The target was the NusA-like transcription termination signal-binding factor from a Candidatus Woesearchaeota archaeon.

Target sequence: MTKILYDVETIKFSTFFESFTKAKVKDCFKEDSLIVFVVDQGMLAKAIGKQGINIKNISEKLKKRIKVMEFNPDITKFVKKSLYPVKNVDVEFKDSIVYIHCPDTKTKGLVYGRDRERLKSLKSLVKRYFKIEDIIVD

Starting minibinder: DEDPELYLYIIDFFYENKDSPEGKEFFEFIEEERKKGKSMKEALKNALNKFGDTKLGKRLREELKAKGKKLKVKQ

Backbone model:
Amino acid sequence: MTKILYDVETIKFSTFFESFTKAKVKDCFKEDSLIVFVVDQGMLAKAIGKQGINIKNISEKLKKRIKVMEFNPDITKFVKKSLYPVKNVDVEFKDSIVYIHCPDTKTKGLVYGRDRERLKSLKSLVKRYFKIEDIIVD
Amino acid sequence: DEDPELYLYIIDFFYENKDSPEGKEFFEFIEEERKKGKSMKEALKNALNKFGDTKLGKRLREELKAKGKKLKVKQ
Repeated sequence: MTKILYDVETIKFSTFFESFTKAKVKDCFKEDSLIVFVVDQGMLAKAIGKQGINIKNISEKLKKRIKVMEFNPDITKFVKKSLYPVKNVDVEFKDSIVYIHCPDTKTKGLVYGRDRERLKSLKSLVKRYFKIEDIIVD
Repeated sequence: DEDPELYLYIIDFFYENKDSPEGKEFFEFIEEERKKGKSMKEALKNALNKFGDTKLGKRLREELKAKGKKLKVKQ
């Protein structure tokens, strides 16, 4: 509301990305050494380009590692897509809690990531767009 | 318009002048446009149109002309 939503680097990265790919960017933020672009629904293929060429070129020009993901207004679809390449999970949203149902311990470990880093990042990502209390992996 | 690197230069130019009234207003306008749902590129283009005829905007155009670049904005 009263605080500045973007720093100058985010403005530069988003503008460059949109101009280069012609894909509309919903959000851009930094996560560790990675620049994450969240593109509007339907823009993912355009943003990535044939065989990922846009990602490679943008990463080289900005001298940053980048990740591109697609926004989805359906929270369960958004979470499920965000877990790529992890498959075979069932995502449920109930009572402001996201449940990620895993078929086995290996899949559960992949969702958590080392030191729960992936789950922590996923919670932060989802909270940017959706009002949730927690994400529970079972 | 179609030169992604030109936008990097333009944003750096206004950022280097962010302590001026026009520089502050430029970034405040971009934030307002983003709150209206405009993309970052759309917000930047609208800001360039709004601030194009200011002292700072005219100075930007002069620097781009010296570099052989042209800013493609309406008006």

Nothing was measured experimentally; all structures and outcomes here came from computational prediction.

## Variant 1

Leucine was put in place of binder Met40, a third-helix residue that packed against Ile11 and Ser14 on the target's helix. The substitution was computed to be strongly unfavorable. The binder could no longer be placed reliably, perhaps because branched leucine could not follow the path of the slender, flexible methionine.

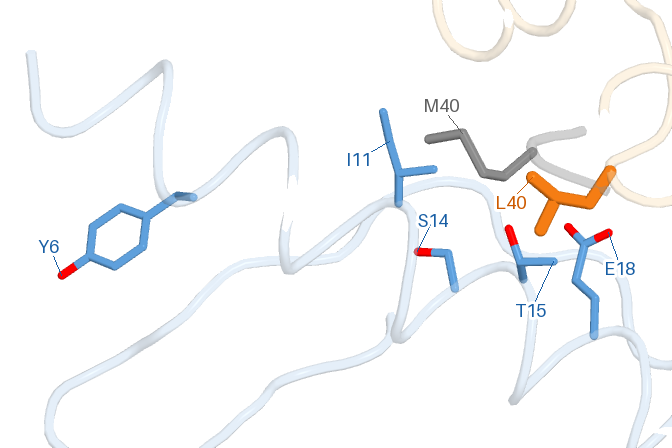
Leucine (orange) in place of binder Met40 (gray), with target Tyr6, Ile11, Ser14, Thr15 and Glu18 in blue. These views use one predicted model apiece and draw its polar contacts as dashes; a bond that most other predictions lack is treated as absent in the text.

## Variant 2

Asparagine replaced Asp12 in the binder's first helix, where the aspartate lay against target Lys12 and formed a salt bridge with it. Predicted binding weakened sharply, and the docking became uncertain. Asparagine is similar in shape but neutral, so the lost charge was the likely cause.

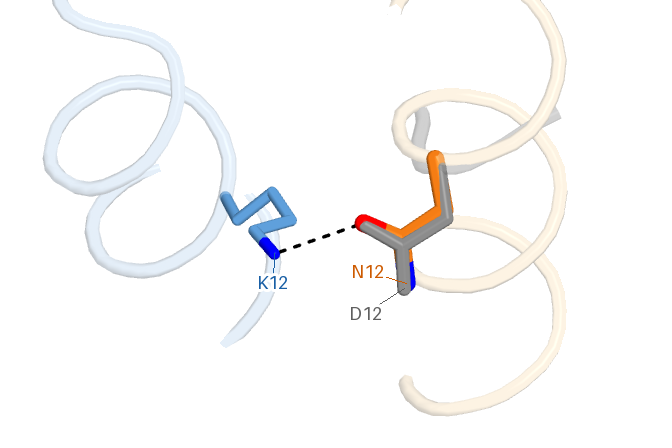
Asparagine in place of binder Asp12, with target Lys12.

## Variant 3

This variant had methionine in place of Arg34, which reached from the binder's second helix to hydrogen-bond with the backbone of target Lys26. It was predicted to bind far worse, and no dependable arrangement emerged. Methionine keeps much of arginine's length but probably offered the target backbone no useful polar partner.

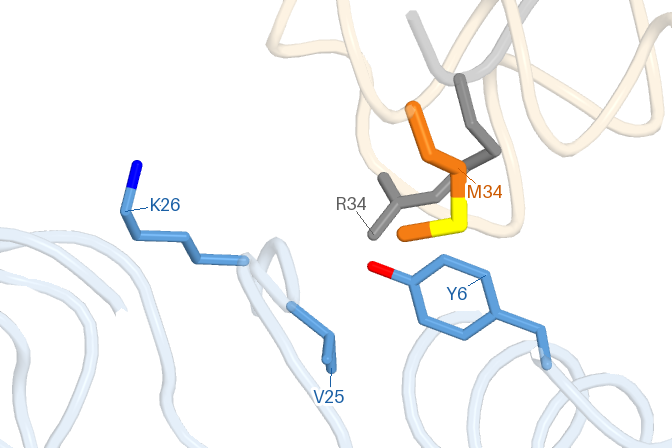
Methionine in place of binder Arg34, with target Tyr6, Val25 and Lys26.

## Variant 4

The binder received arginine in place of both Glu2 and Glu42, histidine in place of Ile11 and isoleucine in place of Leu44. The glutamates had only grazed target Ser19 and Lys24, respectively. Binder Ile11 had packed against target Ile11 and Lys12, and binder Leu44 against target Thr15.

The combination was computed to be highly unfavorable, leaving the complex poorly defined. A polar ring among nonpolar contacts was a plausible culprit, but no substitution was isolated.

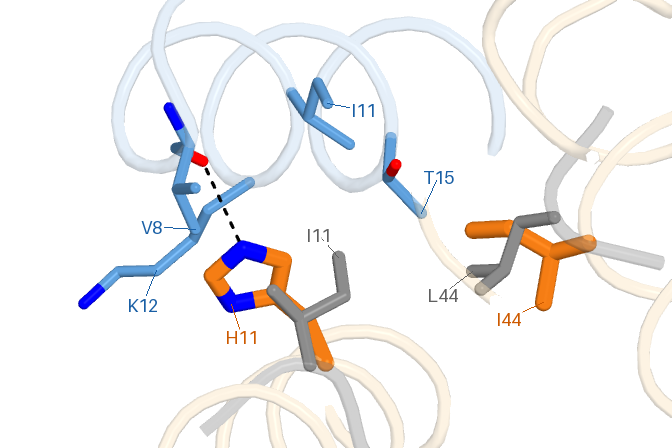
Histidine and isoleucine in place of binder Ile11 and Leu44, with target Val8, Ile11, Lys12 and Thr15.

## Variant 5

Glutamate took the place of binder Leu44, the third-helix side chain resting on target Thr15. This was predicted to weaken binding greatly. No trustworthy complex resulted, possibly because a carboxylate is costly to bury where leucine had sat.

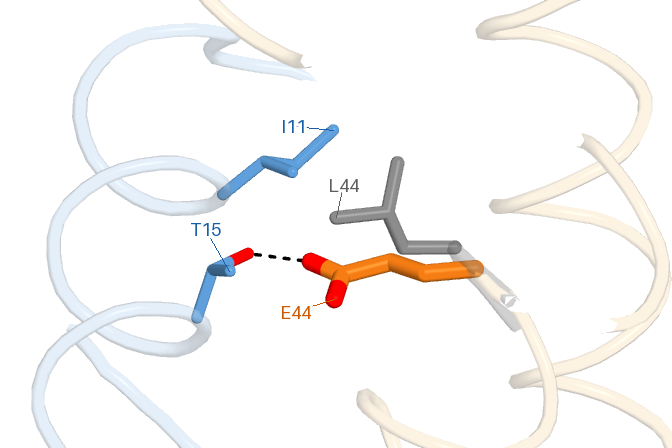
Glutamate in place of binder Leu44, with target Ile11 and Thr15.

## Variant 6

Near the start of the binder's first helix, glutamate replaced Pro4, which had touched target Phe16, Ser19 and Phe20. The variant was predicted to bind worse.

Glu4 kept only Phe16, and the interface shifted. Binder Tyr7 left target Thr15 and Ser19, and binder Leu8 traded Phe16 for Thr15. Binder Arg34 gained a salt bridge to target Glu18 and a hydrogen bond to the Val25 backbone, apparently too little to compensate. A charge probably suited this aromatic patch poorly.

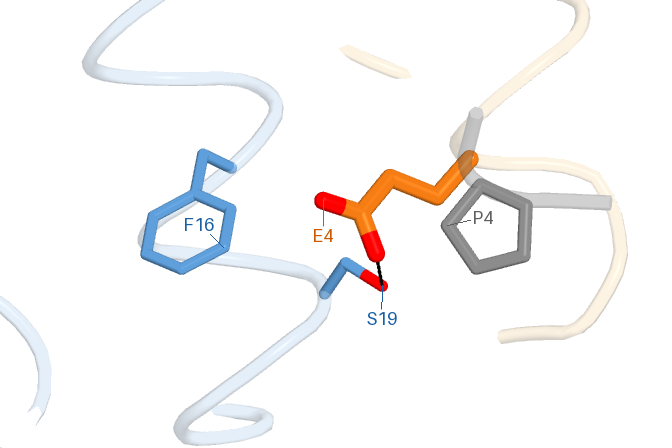
Glutamate in place of binder Pro4, with the old binder overlaid on the new pose beside target Phe16 and Ser19.

## Variant 7

Leucine went in place of binder Tyr15, whose side chain extended from the first helix onto target Val8. The change was computed to be unfavorable, and the binder's position became doubtful. Leucine is nonpolar but may have lacked the ring's reach and breadth.

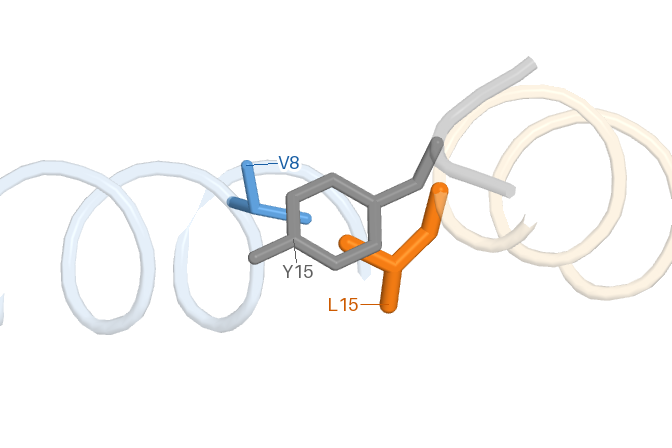
Leucine in place of binder Tyr15, with target Val8.

## Variant 8

Isoleucine was substituted for Lys41 in the binder's third helix. The lysine had packed against target Glu18 and Ser19, with its backbone hydrogen-bonded to Glu18. Predicted binding strengthened greatly, and this variant became the running best.

Ile41 kept those contacts and added target Thr15. Binder Met40 also reached Thr15, while hydrogen bonds formed from binder Arg34 to the target Val25 backbone and from the binder Gly37 backbone to target Lys24. Binder Pro4 lost target Phe20, and binder Leu44 eased off Thr15. The lysine had made no salt bridge with Glu18, so a compact hydrophobic side chain probably improved packing at little cost.

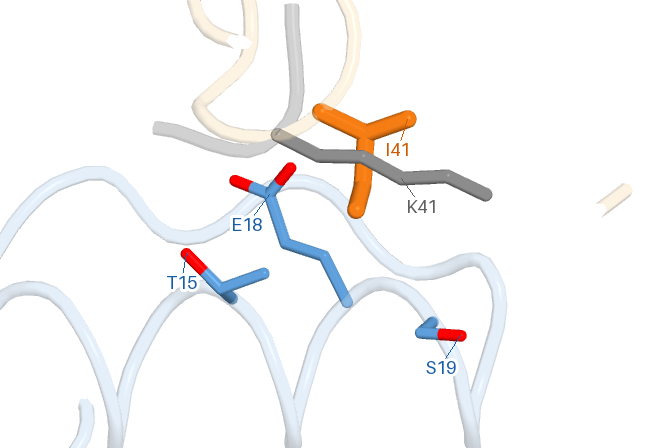
Isoleucine in place of binder Lys41, with target Thr15, Glu18 and Ser19.

## Variant 9

The new running best received glutamine in place of Leu8, valine in place of Tyr15, leucine in place of Phe27 and isoleucine in place of Ser39. On the target, Leu8 had contacted Lys12 and Phe16, Tyr15 had met Val8, Phe27 had covered Ile11, and Ser39 had touched Lys24.

The variant was predicted to bind much worse and could not be docked with confidence. Removing two aromatic rings and making position 8 polar may have stripped too much hydrophobic contact, though the effects were inseparable.

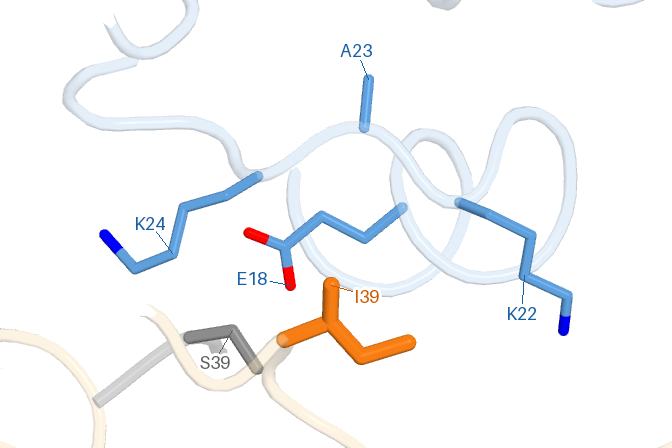
Isoleucine in place of binder Ser39, with target Glu18, Lys22, Ala23 and Lys24.

## Variant 10

Here the binder had aspartate in place of Glu28, leucine in place of both Glu31 and Ile41, and valine in place of Ser39. Glu28 had made no lasting target contact, Glu31 had touched target Leu5, and Ser39 target Lys24. Ile41 had lain against target Thr15, Glu18 and Ser19.

Predicted binding was essentially unchanged, and the running best was kept. Leu31 met target Tyr6, Val39 added Glu18, and Leu41 lost Thr15 but kept its backbone hydrogen bond. The other contacts gained with Ile41 disappeared, while those lost with it returned. Gains and losses may have balanced, with leucine serving as another acceptable hydrophobic residue at position 41.

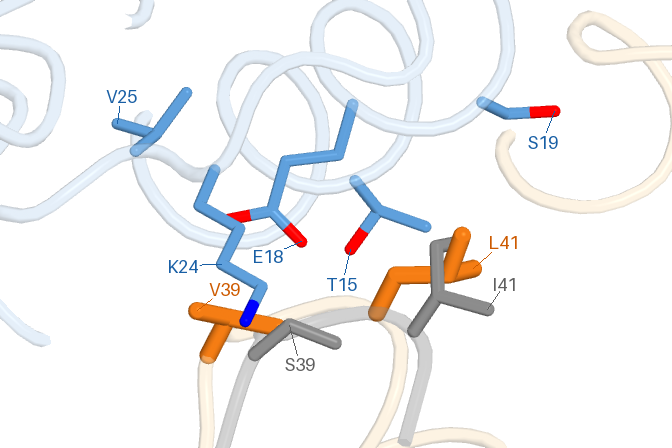
Leucine and valine in place of binder Ile41 and Ser39, with target Thr15, Glu18, Ser19, Lys24 and Val25.

## Variant 11

The binder took arginine in place of Asp1, alanine in place of Pro4, valine in place of Leu8 and tyrosine in place of Leu44. Asp1 had formed a salt bridge with target Lys22. Pro4 had touched target Phe16 and Ser19, Leu8 target Lys12 and Phe16, and Leu44 had just brushed target Thr15.

Together these were computed to be very unfavorable. Arg1 abandoned the salt bridge to pack on target Phe20 and hydrogen-bond with its backbone. Ala4 kept only Phe16, Val8 retained both partners, and Tyr44 settled on Thr15. The lost charge pair and smaller side chains may have contributed, but the contacts did not fully explain so large a drop.

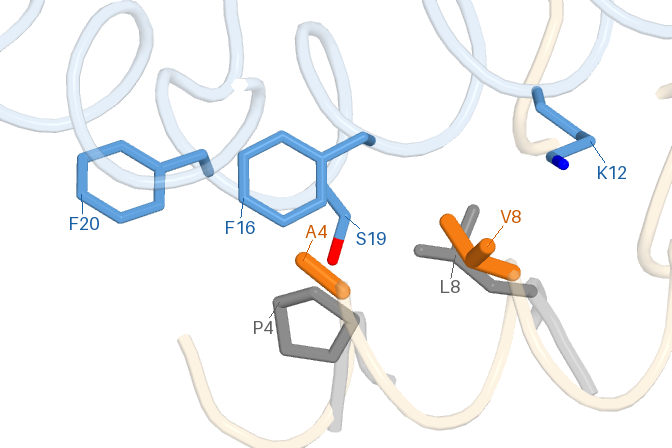
Alanine and valine in place of binder Pro4 and Leu8, with target Lys12, Phe16, Ser19 and Phe20.

## Variant 12

Valine replaced binder Ile11, which in the running best packed against target Ile11, Lys12 and Thr15. This was predicted to weaken binding. The valine held the first two but missed Thr15, although binder Pro4 regained target Phe20. Being one carbon shorter, it probably left the site underfilled.

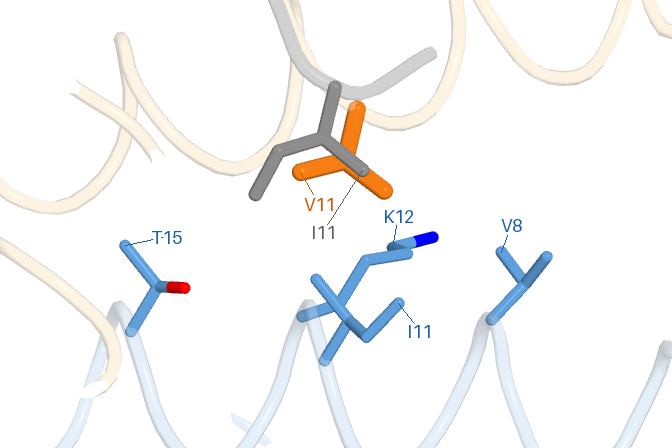
Valine in place of binder Ile11, with target Val8, Ile11, Lys12 and Thr15.

## Variant 13

Asparagine went in place of the same binder Ile11, with its contacts to target Ile11, Lys12 and Thr15. The variant was predicted to bind worse than the running best.

Asn11 stayed against Lys12 and hydrogen-bonded to Thr15 but left target Ile11. Binder Tyr7 lost Thr15, while binder Pro4, Ile30 and Arg34 picked up target Phe20, Ile11 and Tyr6, respectively. The hydrogen bond seemed a poor exchange for isoleucine's nonpolar bulk.

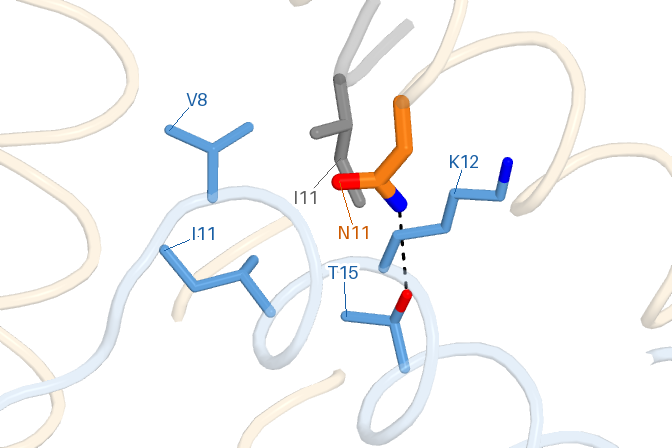
Asparagine in place of binder Ile11, with target Val8, Ile11, Lys12 and Thr15.

## Variant 14

Phenylalanine replaced binder Arg34, by then hydrogen-bonded to the backbone of target Val25. The substitution was computed to be unfavorable.

The ring packed against target Tyr6 and Lys26. Binder Ile30 displaced Phe27 as a partner of target Ile11, and binder Met40 traded target Thr15 for Glu18. As with methionine, the likely problem was the missing hydrogen bond donor.

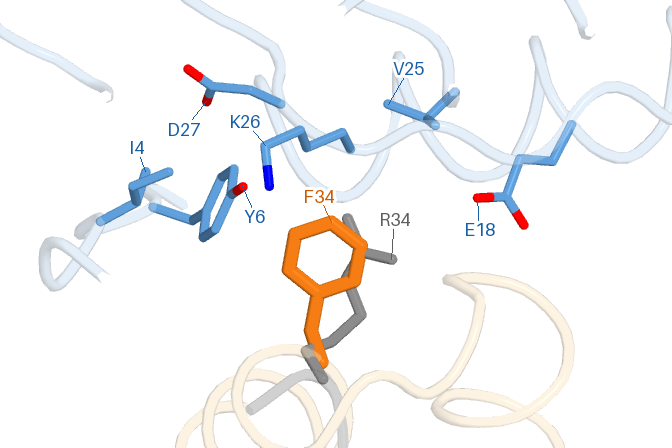
Phenylalanine in place of binder Arg34, with target Ile4, Tyr6, Glu18, Val25, Lys26 and Asp27.

## Variant 15

This binder carried valine in place of Leu8, glutamine in place of Ile11, alanine in place of Asp12 and methionine in place of Ser39. The first three had all contacted target Lys12, Asp12 through a salt bridge. Leu8 had also touched target Phe16, Ile11 target Ile11 and Thr15, and Ser39 target Lys24.

The set was predicted to weaken binding severely, and no convincing complex formed. Disturbing both packing and charge around target Lys12 was a likely reason, though no single substitution could be blamed.

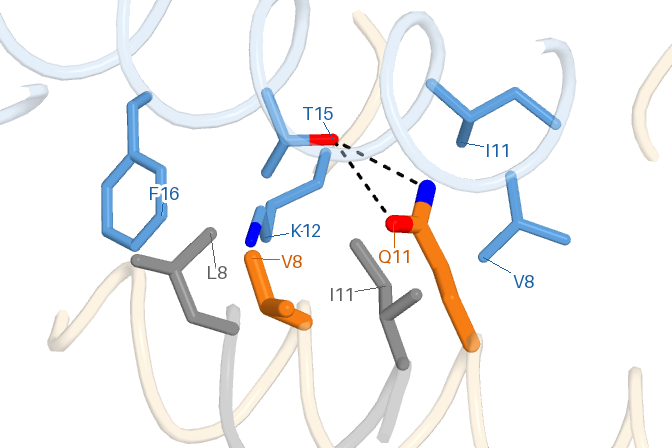
Glutamine and valine in place of binder Ile11 and Leu8, with target Val8, Ile11, Lys12, Thr15 and Phe16.

## Variant 16

Serine was put in place of binder Asp12, which packed against target Lys12 and paired with its charge. Binding was predicted to be weaker. Ser12 hydrogen-bonded to the lysine but lost the packing and salt bridge. Together with the asparagine result, this suggested that polarity alone could not replace the negative charge.

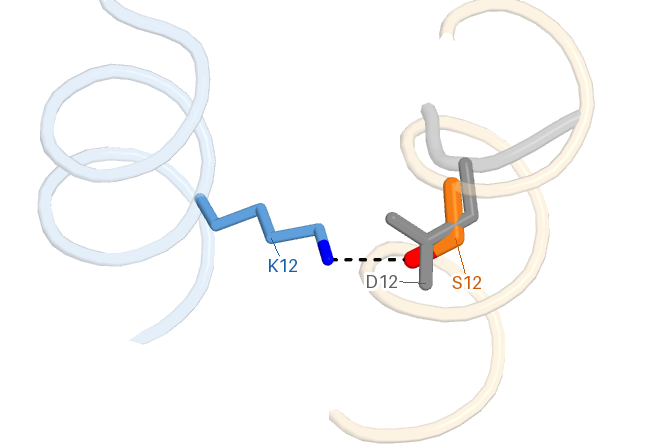
Serine in place of binder Asp12, with target Lys12.

## Variant 17

The binder received aspartate in place of Glu5, methionine in place of Leu8, alanine in place of Phe27 and lysine in place of Glu31. Glu5 had formed a salt bridge with target Lys61. Leu8 had packed against target Lys12 and Phe16, Phe27 against target Ile11, and Glu31 against target Leu5.

The variant was predicted to bind far worse. Asp5 preserved the salt bridge, Met8 kept only Phe16, Lys31 moved to target Tyr6, and binder Met40 added target Glu18. Ala27 made no persistent target contact. Losing that ring may have mattered most, but it was not tested alone.

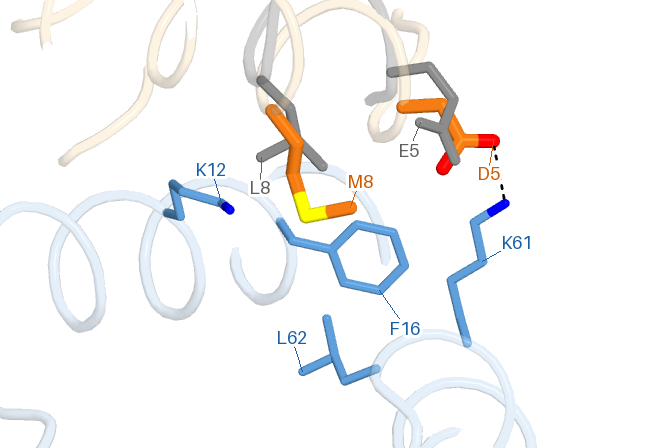
Methionine and aspartate in place of binder Leu8 and Glu5, with target Lys12, Phe16, Lys61 and Leu62.

## Variant 18

Leucine went in place of binder Pro4, glutamine in place of Glu5, aspartate in place of Glu28 and isoleucine in place of Leu48. Pro4 had touched target Phe16 and Ser19, and Glu5 had paired with target Lys61. The other two had no consistent target contact.

The combination was predicted to strengthen binding and became the running best. Leu4 kept proline's partners and added target Thr15, while Gln5, Asp28 and Ile48 held no lasting contact with the target. Binder Asp1 hydrogen-bonded to target Ser19, binder Leu44 returned to Thr15, and binder Leu8 left Phe16. Fuller packing at position 4 may have outweighed the lost salt bridge, but the credit could not be divided.

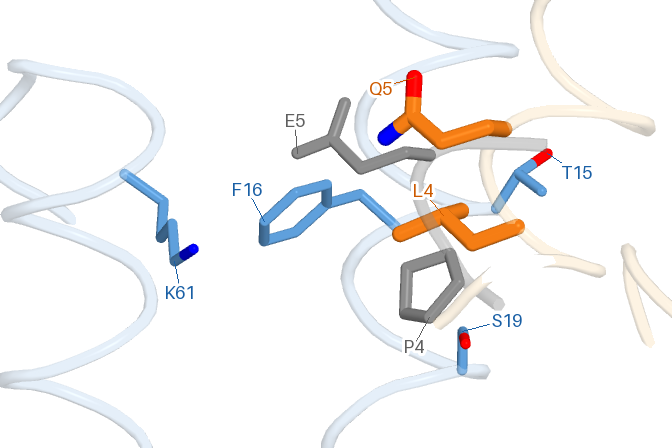
Leucine and glutamine in place of binder Pro4 and Glu5, with target Thr15, Phe16, Ser19 and Lys61.

## Final design

The best design overall was variant 18, which carried Ile41 forward and added Leu4, Gln5, Asp28 and Ile48. It was predicted to bind far better than the starting minibinder, with a confidently modelled interface.

Final sequence: DEDLQLYLYIIDFFYENKDSPEGKEFFDFIEEERKKGKSMIEALKNAINKFGDTKLGKRLREELKAKGKKLKVKQ

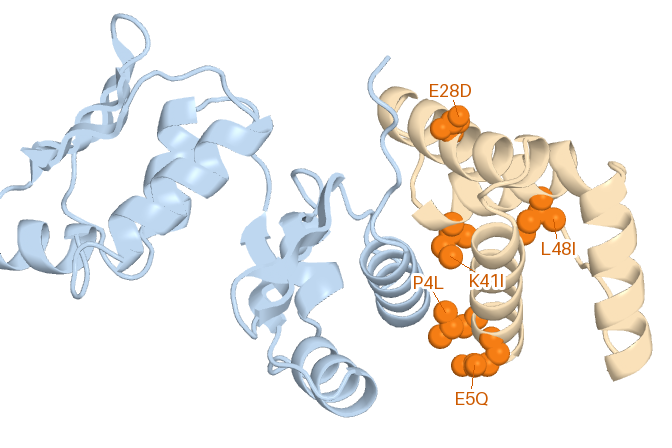
The final complex, with the target pale blue, the binder pale orange and side chains differing from the start as orange spheres.

The predictions favored hydrophobic coverage of the target helix from Val8 to Ser19. Binder Leu4, Tyr7, Ile11, Met40, Ile41 and Leu44 gathered around target Thr15, while binder Tyr15, Phe27 and Leu8 covered target Val8, Ile11 and Lys12, respectively. Single substitutions supported a hydrophobic residue over lysine at binder position 41, isoleucine at 11, tyrosine at 15 and methionine at 40. Support for Leu4, Leu8 and Phe27 came from combined changes and was less certain.

The predictions also favored two polar anchors: a negative charge at binder position 12 for target Lys12, and arginine at 34, which in the final model reached target Glu18 and the backbone of Val25 and Lys26. The binder's Gly37 backbone hydrogen-bonded to target Lys24, and its Ser39 and the backbone at 40 and 41 to target Glu18. The salt bridge to target Lys61 appeared dispensable.

The changes to avoid, by these predictions, were glutamate at binder position 4 or 44, a smaller or polar residue at 11, leucine at 15 or 40, a neutral residue at 12 and a nonpolar one at 34.